Designing an antibody Fv against a bacterial antibiotic biosynthesis monooxygenase

This site on a bacterial antibiotic biosynthesis monooxygenase mixes oily side chains with acidic and other polar ones along a helix. A binder has to cover the nonpolar surface without leaving polar groups cut off from both water and bonding partners.

Target sequence: MRHDAPLTEREDTARPAPGGPHAFTVEFRLKPGCAEAFMDLLTPVLDAMRHEPTFINAVLHRDPEDANRFMLYETWADLQDVIEVQIGRPYRQAFWDRLPDLLAEPRRIGTWQPMRSDFAFFSAW

Starting Fv: VH: QVQLVQSGAEVKKPGASVKVSCKASGYNIGNHPVNWMRQAPGQGLEWMGWILPFLNLTTYADKFQGRVTFTLDTSISTAYMELSRLRSDDTAVYYCARLPLPMNPKDYWGQGTLVTVSS VL: DVVMTQSPLSLPVTLGQPASISCRSSQSIKNVDGLDLLHWYLQKPGQSPQLLIYLASNRYSGVPDRFSGSGSGTDFTLKISRVEAEDVGVYYCMQGRHLPKTFGQGTKLEIK

This is the structural model for those sequences.
Amino acid sequence: MRHDAPLTEREDTARPAPGGPHAFTVEFRLKPGCAEAFMDLLTPVLDAMRHEPTFINAVLHRDPEDANRFMLYETWADLQDVIEVQIGRPYRQAFWDRLPDLLAEPRRIGTWQPMRSDFAFFSAW
Amino acid sequence: QVQLVQSGAEVKKPGASVKVSCKASGYNIGNHPVNWMRQAPGQGLEWMGWILPFLNLTTYADKFQGRVTFTLDTSISTAYMELSRLRSDDTAVYYCARLPLPMNPKDYWGQGTLVTVSS
Amino acid sequence: DVVMTQSPLSLPVTLGQPASISCRSSQSIKNVDGLDLLHWYLQKPGQSPQLLIYLASNRYSGVPDRFSGSGSGTDFTLKISRVEAEDVGVYYCMQGRHLPKTFGQGTKLEIK
């Protein structure tokens, strides 16, 4: 069977509500030499946003083959809150102001509705 | 000084398409939602949907799903709304706007674009 | 969809007298921070809508203090303490909490 677009879930009658949890995948491709500045600016954002009432999770990834490429996976309980509140939080301002100077190209952003969530907590992170 | 300047009035026949432009100045259009509304003559306002380039997200109201497309060209600060398979009840003034949000309570509307659909 | 119901739909008012417009939503429009995403607009004849009140009770920049908004949850009111000739037009409430965003039917204010 080809896996071009198989259903990952067999729903009888229902789809997730539009206002339910949303996940974002944000790919960052940095200019050479910018990874330390990027992390210095992003880390305070991650440290603050984890306390937001609508925050569910975040996982920051690096490309094992490209030291200048990162991907942030994050899940929020309410898309409208992300739009209304989270994007405009003051603690994001320094990151927003400096990020264009660090990027080799515009961010690539995917937006998803979670269908299933399985996480294990690891102390090794 | 913020402005949203829309393209001029259009007259179309049923079955055609129309593309309305909305050029922003005085702010970065790529960082804020662009809303599209319409208002038929003598009628109230109707939200058609929005595009959020900073989240790569576009939402169309169900009534327009399949007939409307929103696009954005950030290099020229211009948003577009294209409505296809026009019918006479699509005759309206079409608006682009930045609507208030709790953390960004700014409100800016284009001047409106009259689209007339007649046979 | 969230239905926004305005009352009255036609509002003839004598210059200098107060006016009041009611807006009711079919469900709560309060966000997770407890803010009511209810906005009031005035559309003067031949013009684009202009914002008067945002988040139920905040006057937008440049809006005269004779305009005030109140209410919470599902019931909202716009008040004009003394109507002036420039206040003629159609008033809309709009909710921004739920998609699709929805407007009330409009209240046409006229000077008698």

All structures and binding outcomes here are computed predictions, not measurements. H: and L: mark the binder's heavy and light chains, and unprefixed residues belong to the target. Numbering is sequential along each chain.

Initially, CDR-H2 meets the helix's nonpolar L79, V82, I83 and I87, CDR-H3 lies around E84, and the light chain approaches D78, D81 and E84.

1. Q: What does L:L99E, in CDR-L3, do to the starting design?

A: The predicted effect is neutral, so the start is kept. Leucine only grazes Q80, whereas glutamate hydrogen-bonds to it and rests against P18 and Q80. The bond may merely repay the cost of taking these polar groups out of water.

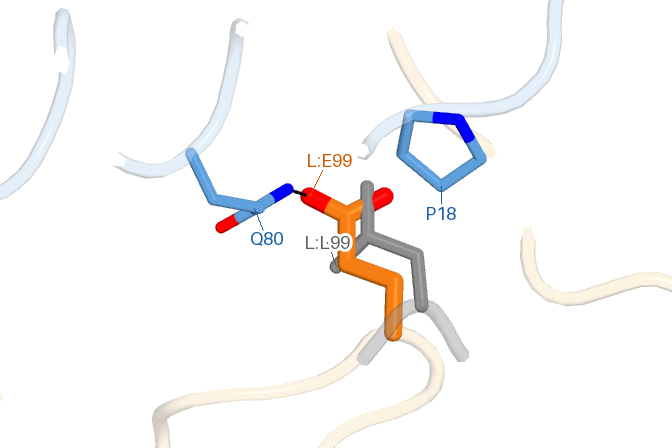
L:L99E is shown near P18 and Q80, with the old side chain gray, the new one orange and target residues blue. Here and below, any dashes link polar atoms that lie close in one sampled model; the text goes by what most predictions agree on, which may be fewer bonds.

2. Q: How does the shorter acid, L:L99D, compare?

A: It ranks level with the start and is set aside. Aspartate trades a faint contact with Q80 for one with R15. Elsewhere, H:D62 forms a salt bridge with R15, L:K101 hydrogen-bonds to Q80 and H:L55 reaches I87, without evident benefit.

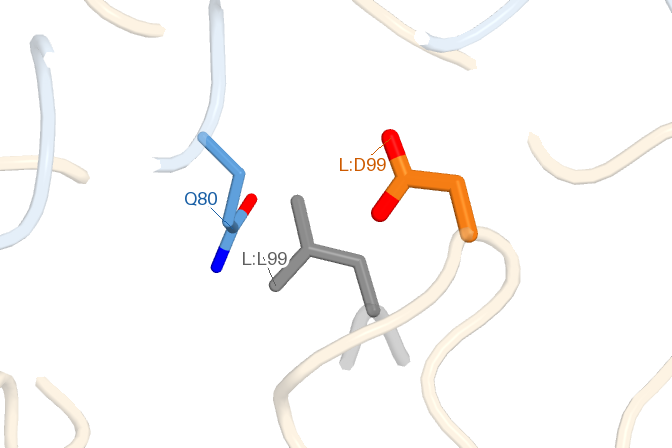
L:L99D is shown beside target Q80.

3. Q: What follows from H:L55D, in CDR-H2?

A: The predicted effect is negative, and leucine stays. It lies against F24, V82 and I83, with a backbone hydrogen bond to T111. The variant cannot be placed reliably, so its contacts are unknown, but a charge probably suits this oily patch poorly.

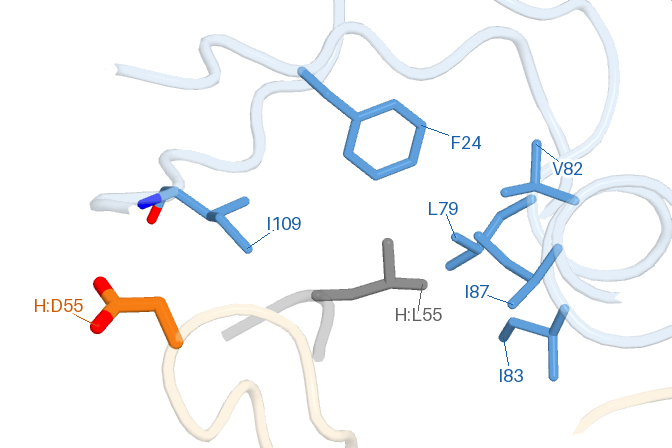
H:L55D is laid onto the earlier pose, near target F24, V82 and I83.

4. Q: And the uncharged counterpart, H:L55N?

A: This variant is also inferior to the start by the score and is dropped. Again, no dependable pose emerges. Charge alone therefore seems an insufficient explanation, since both polar replacements remove the hydrocarbon surface that meets F24, V82 and I83.

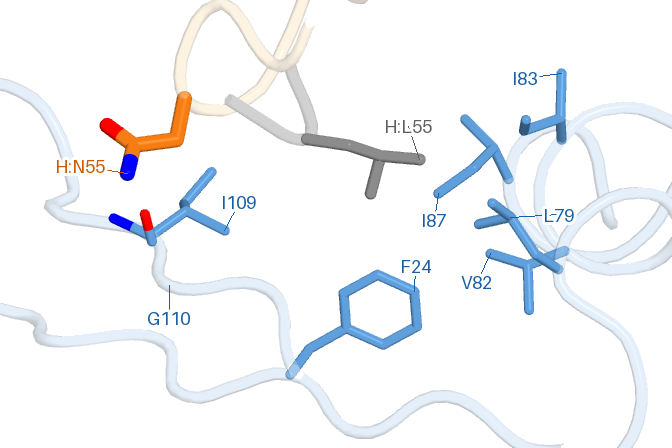
H:L55N is overlaid on the earlier pose, among target F24, V82, I83 and I109.

5. Q: How does a small polar side chain fare in L:L99S?

A: It makes no appreciable difference, and the start stands. Serine contacts P18 instead of brushing Q80. H:F54 gains a backbone hydrogen bond to R107, while H:L55 loses its contacts with F24, I83 and T111. These changes may offset one another.

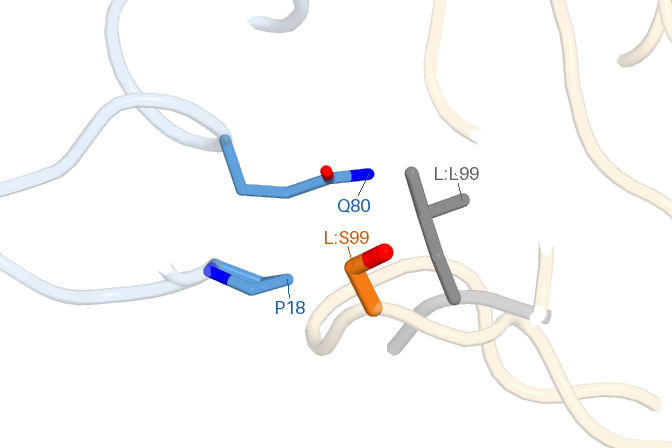
L:L99S is shown with target P18 and Q80.

6. Q: What is the effect of H:M103L, in CDR-H3?

A: The prediction is essentially unchanged, so methionine remains. Leucine covers V85, G88 and R89 as methionine does, suggesting that either nonpolar side chain serves. The backbone-to-backbone hydrogen bond with E84 disappears, and L:L99 gains contact with P18.

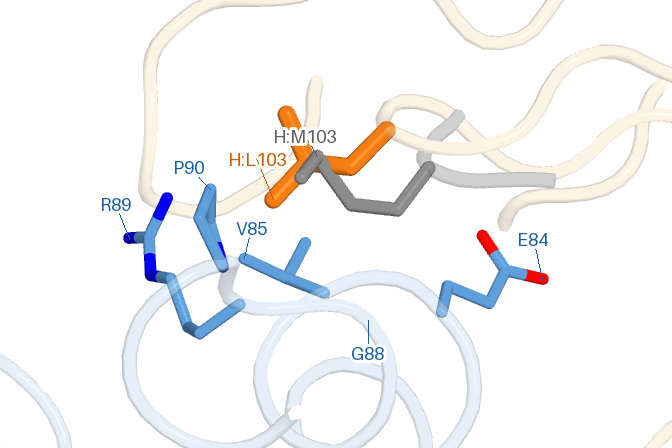
H:M103L is shown near target E84, V85, G88 and R89.

7. Q: Where does L:L99M rank?

A: It sits alongside the start and is not retained. Methionine lies against P18 and Q80, where leucine scarcely reaches Q80. The pose shifts: H:F54 bonds to R107 through its backbone, and H:L55 exchanges F24 and I83 for I87. Extra contact at L:99 seems to count for little.

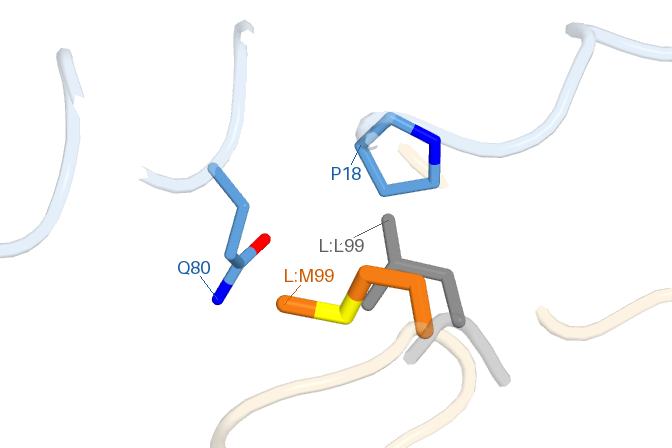
L:L99M is shown beside target P18 and Q80.

8. Q: What happens with L:K101F, also in CDR-L3?

A: The predicted effect is positive, making this the best design so far. Lysine has no consistent target contact, but phenylalanine settles against Q80. A ring can cover glutamine's flat amide without burying a charge, which may explain the gain. The pose also moves, bringing H:L55 to I87, H:T59 to P18 and H:Q65 to R15, and easing L:D33 away from like-charged D81.

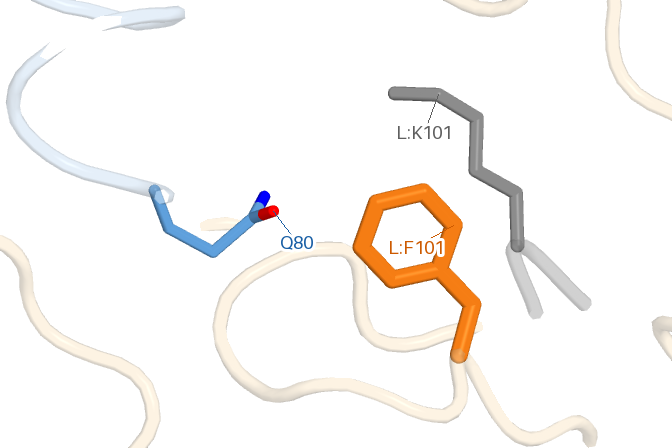
L:K101F is shown next to target Q80.

9. Q: With L:F101 in place, what does L:V32Y do in CDR-L1?

A: The variant is superior by the score and is carried forward. Valine touches D81 and V85, whereas tyrosine spans T54, D78 and D81. A broad ring with a polar tip plausibly suits this acidic edge. Changes elsewhere may matter too: H:F54 gains W96 and R107, while H:L55 loses its bond to T111 and the new H:T59 and H:Q65 contacts lapse.

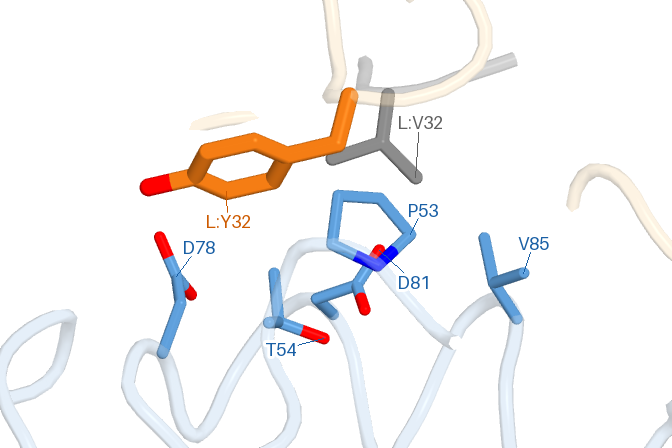
L:V32Y is shown among target T54, D78, D81 and V85.

10. Q: How does adding H:L52F, in CDR-H2, turn out?

A: Its predicted effect is positive, and it joins the best design so far. Leucine meets only I83, while phenylalanine lies across I83 and I87. With no other contacts changing, fuller coverage of the helix's nonpolar face is the likely reason.

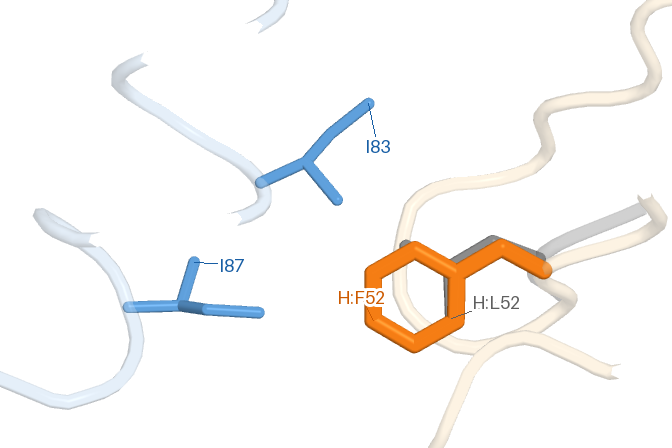
H:L52F is shown with target I83 and I87.

11. Q: What comes of L:G96L, in CDR-L3?

A: The variant ties with the best design so far, so glycine stays. Both residues only skim Q80 and E84, and H:L55 loses F24. The added bulk apparently finds no useful surface to cover.

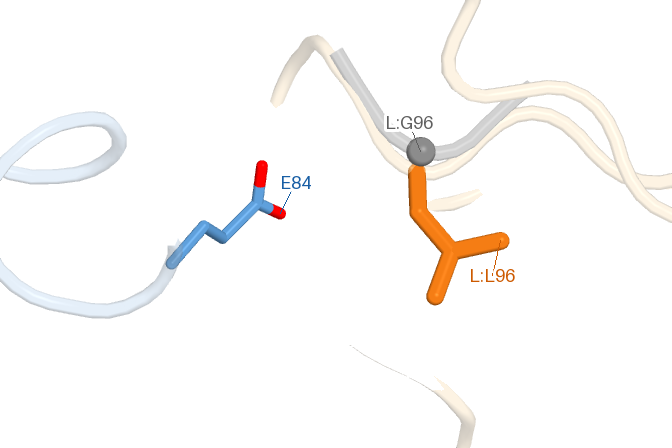
L:G96L is shown near target E84.

12. Q: What does the added hydroxyl of H:F54Y do in CDR-H2?

A: The predicted effect is strongly negative, and phenylalanine is kept. Both rings contact I87, W96 and R107, but a side-chain hydrogen bond to R107 replaces the backbone one. H:L55 regains its T111 bond but leaves I83, and H:N56 stops resting against I109. The hydroxyl may be costly to bury or may displace the loop, though the contacts do not explain so large a drop.

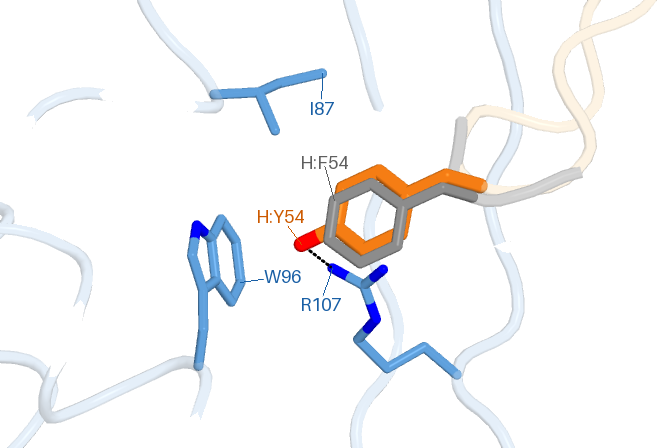
H:F54Y is shown among target I87, W96 and R107.

13. Q: How does L:L99S fare in the current background?

A: It is again neutral and is left out. Leucine now contacts P18 and Q80, whereas serine just brushes P18, and L:Y32 loses a hydrogen bond to D78. These contacts appear dispensable here.

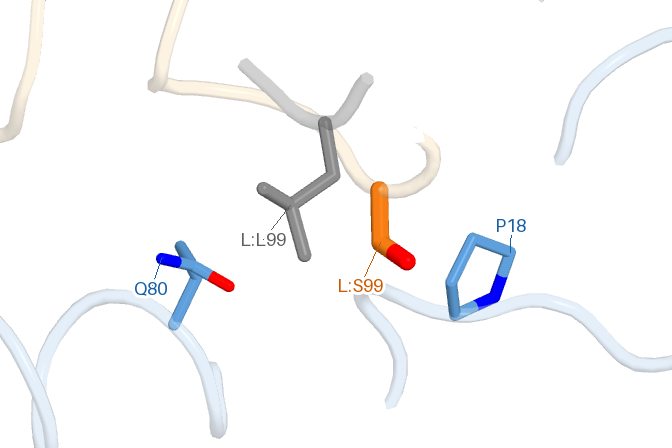
L:L99S is shown near target P18 and Q80.

14. Q: What results from H:P102V, in CDR-H3?

A: By the score, this variant is superior to the best design so far and replaces it. Valine keeps proline's contacts with E84 and V85 and adds backbone hydrogen bonding to E84, including its main chain. Proline lacks a backbone NH, so supplying one probably helps. H:M103 also recovers its backbone bond with E84, H:L101 returns to I83 and L:L37 to E84, while H:L55 leaves I83 and L:L99 leaves Q80.

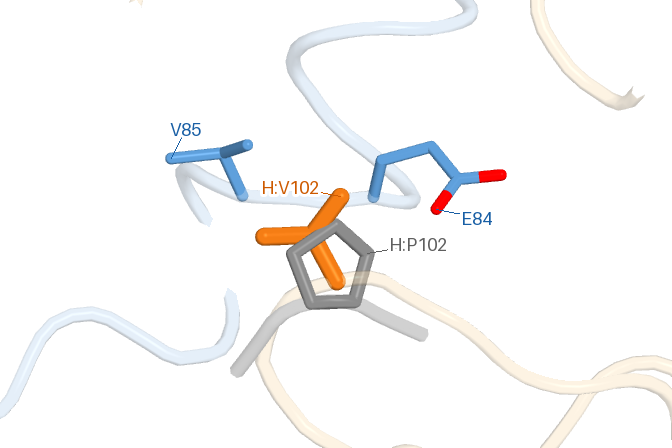
H:P102V is shown beside target E84 and V85.

The overall best design carries H:L52F/H:P102V/L:V32Y/L:K101F and is far superior to the start by the score, with a confidently predicted interface.

Final Fv: VH: QVQLVQSGAEVKKPGASVKVSCKASGYNIGNHPVNWMRQAPGQGLEWMGWIFPFLNLTTYADKFQGRVTFTLDTSISTAYMELSRLRSDDTAVYYCARLPLVMNPKDYWGQGTLVTVSS VL: DVVMTQSPLSLPVTLGQPASISCRSSQSIKNYDGLDLLHWYLQKPGQSPQLLIYLASNRYSGVPDRFSGSGSGTDFTLKISRVEAEDVGVYYCMQGRHLPFTFGQGTKLEIK

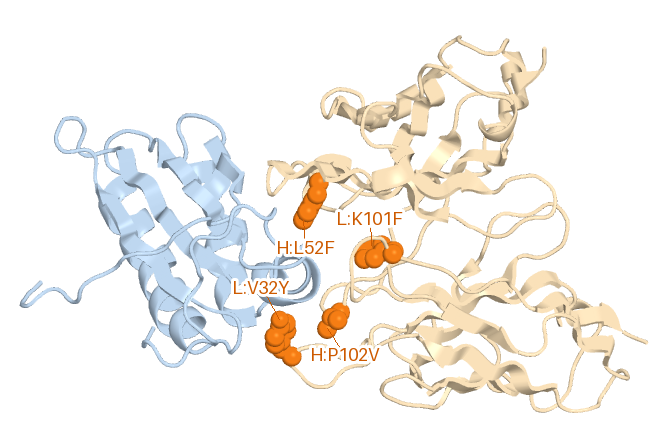
The final complex is shown with the target pale blue, the binder pale orange and side chains that differ from the start as orange spheres.

The predictions favor a largely hydrophobic CDR-H2 over F24, L79, I83, I87 and W96: aromatic rings at H:50, H:52 and H:54, and leucines at H:55 and H:57, although H:50 and H:57 are not varied. In CDR-H3, they favor a residue such as valine at H:102, whose backbone can donate a hydrogen bond to E84, with methionine or leucine at H:103. On the light chain, they prefer tyrosine at L:32 against T54, D78 and D81, and phenylalanine at L:101 against Q80. L:99 tolerates acidic, small polar and nonpolar side chains alike, and leucine at L:96 adds nothing evident. The predictions argue against aspartate or asparagine at H:55, proline at H:102 and especially tyrosine at H:54.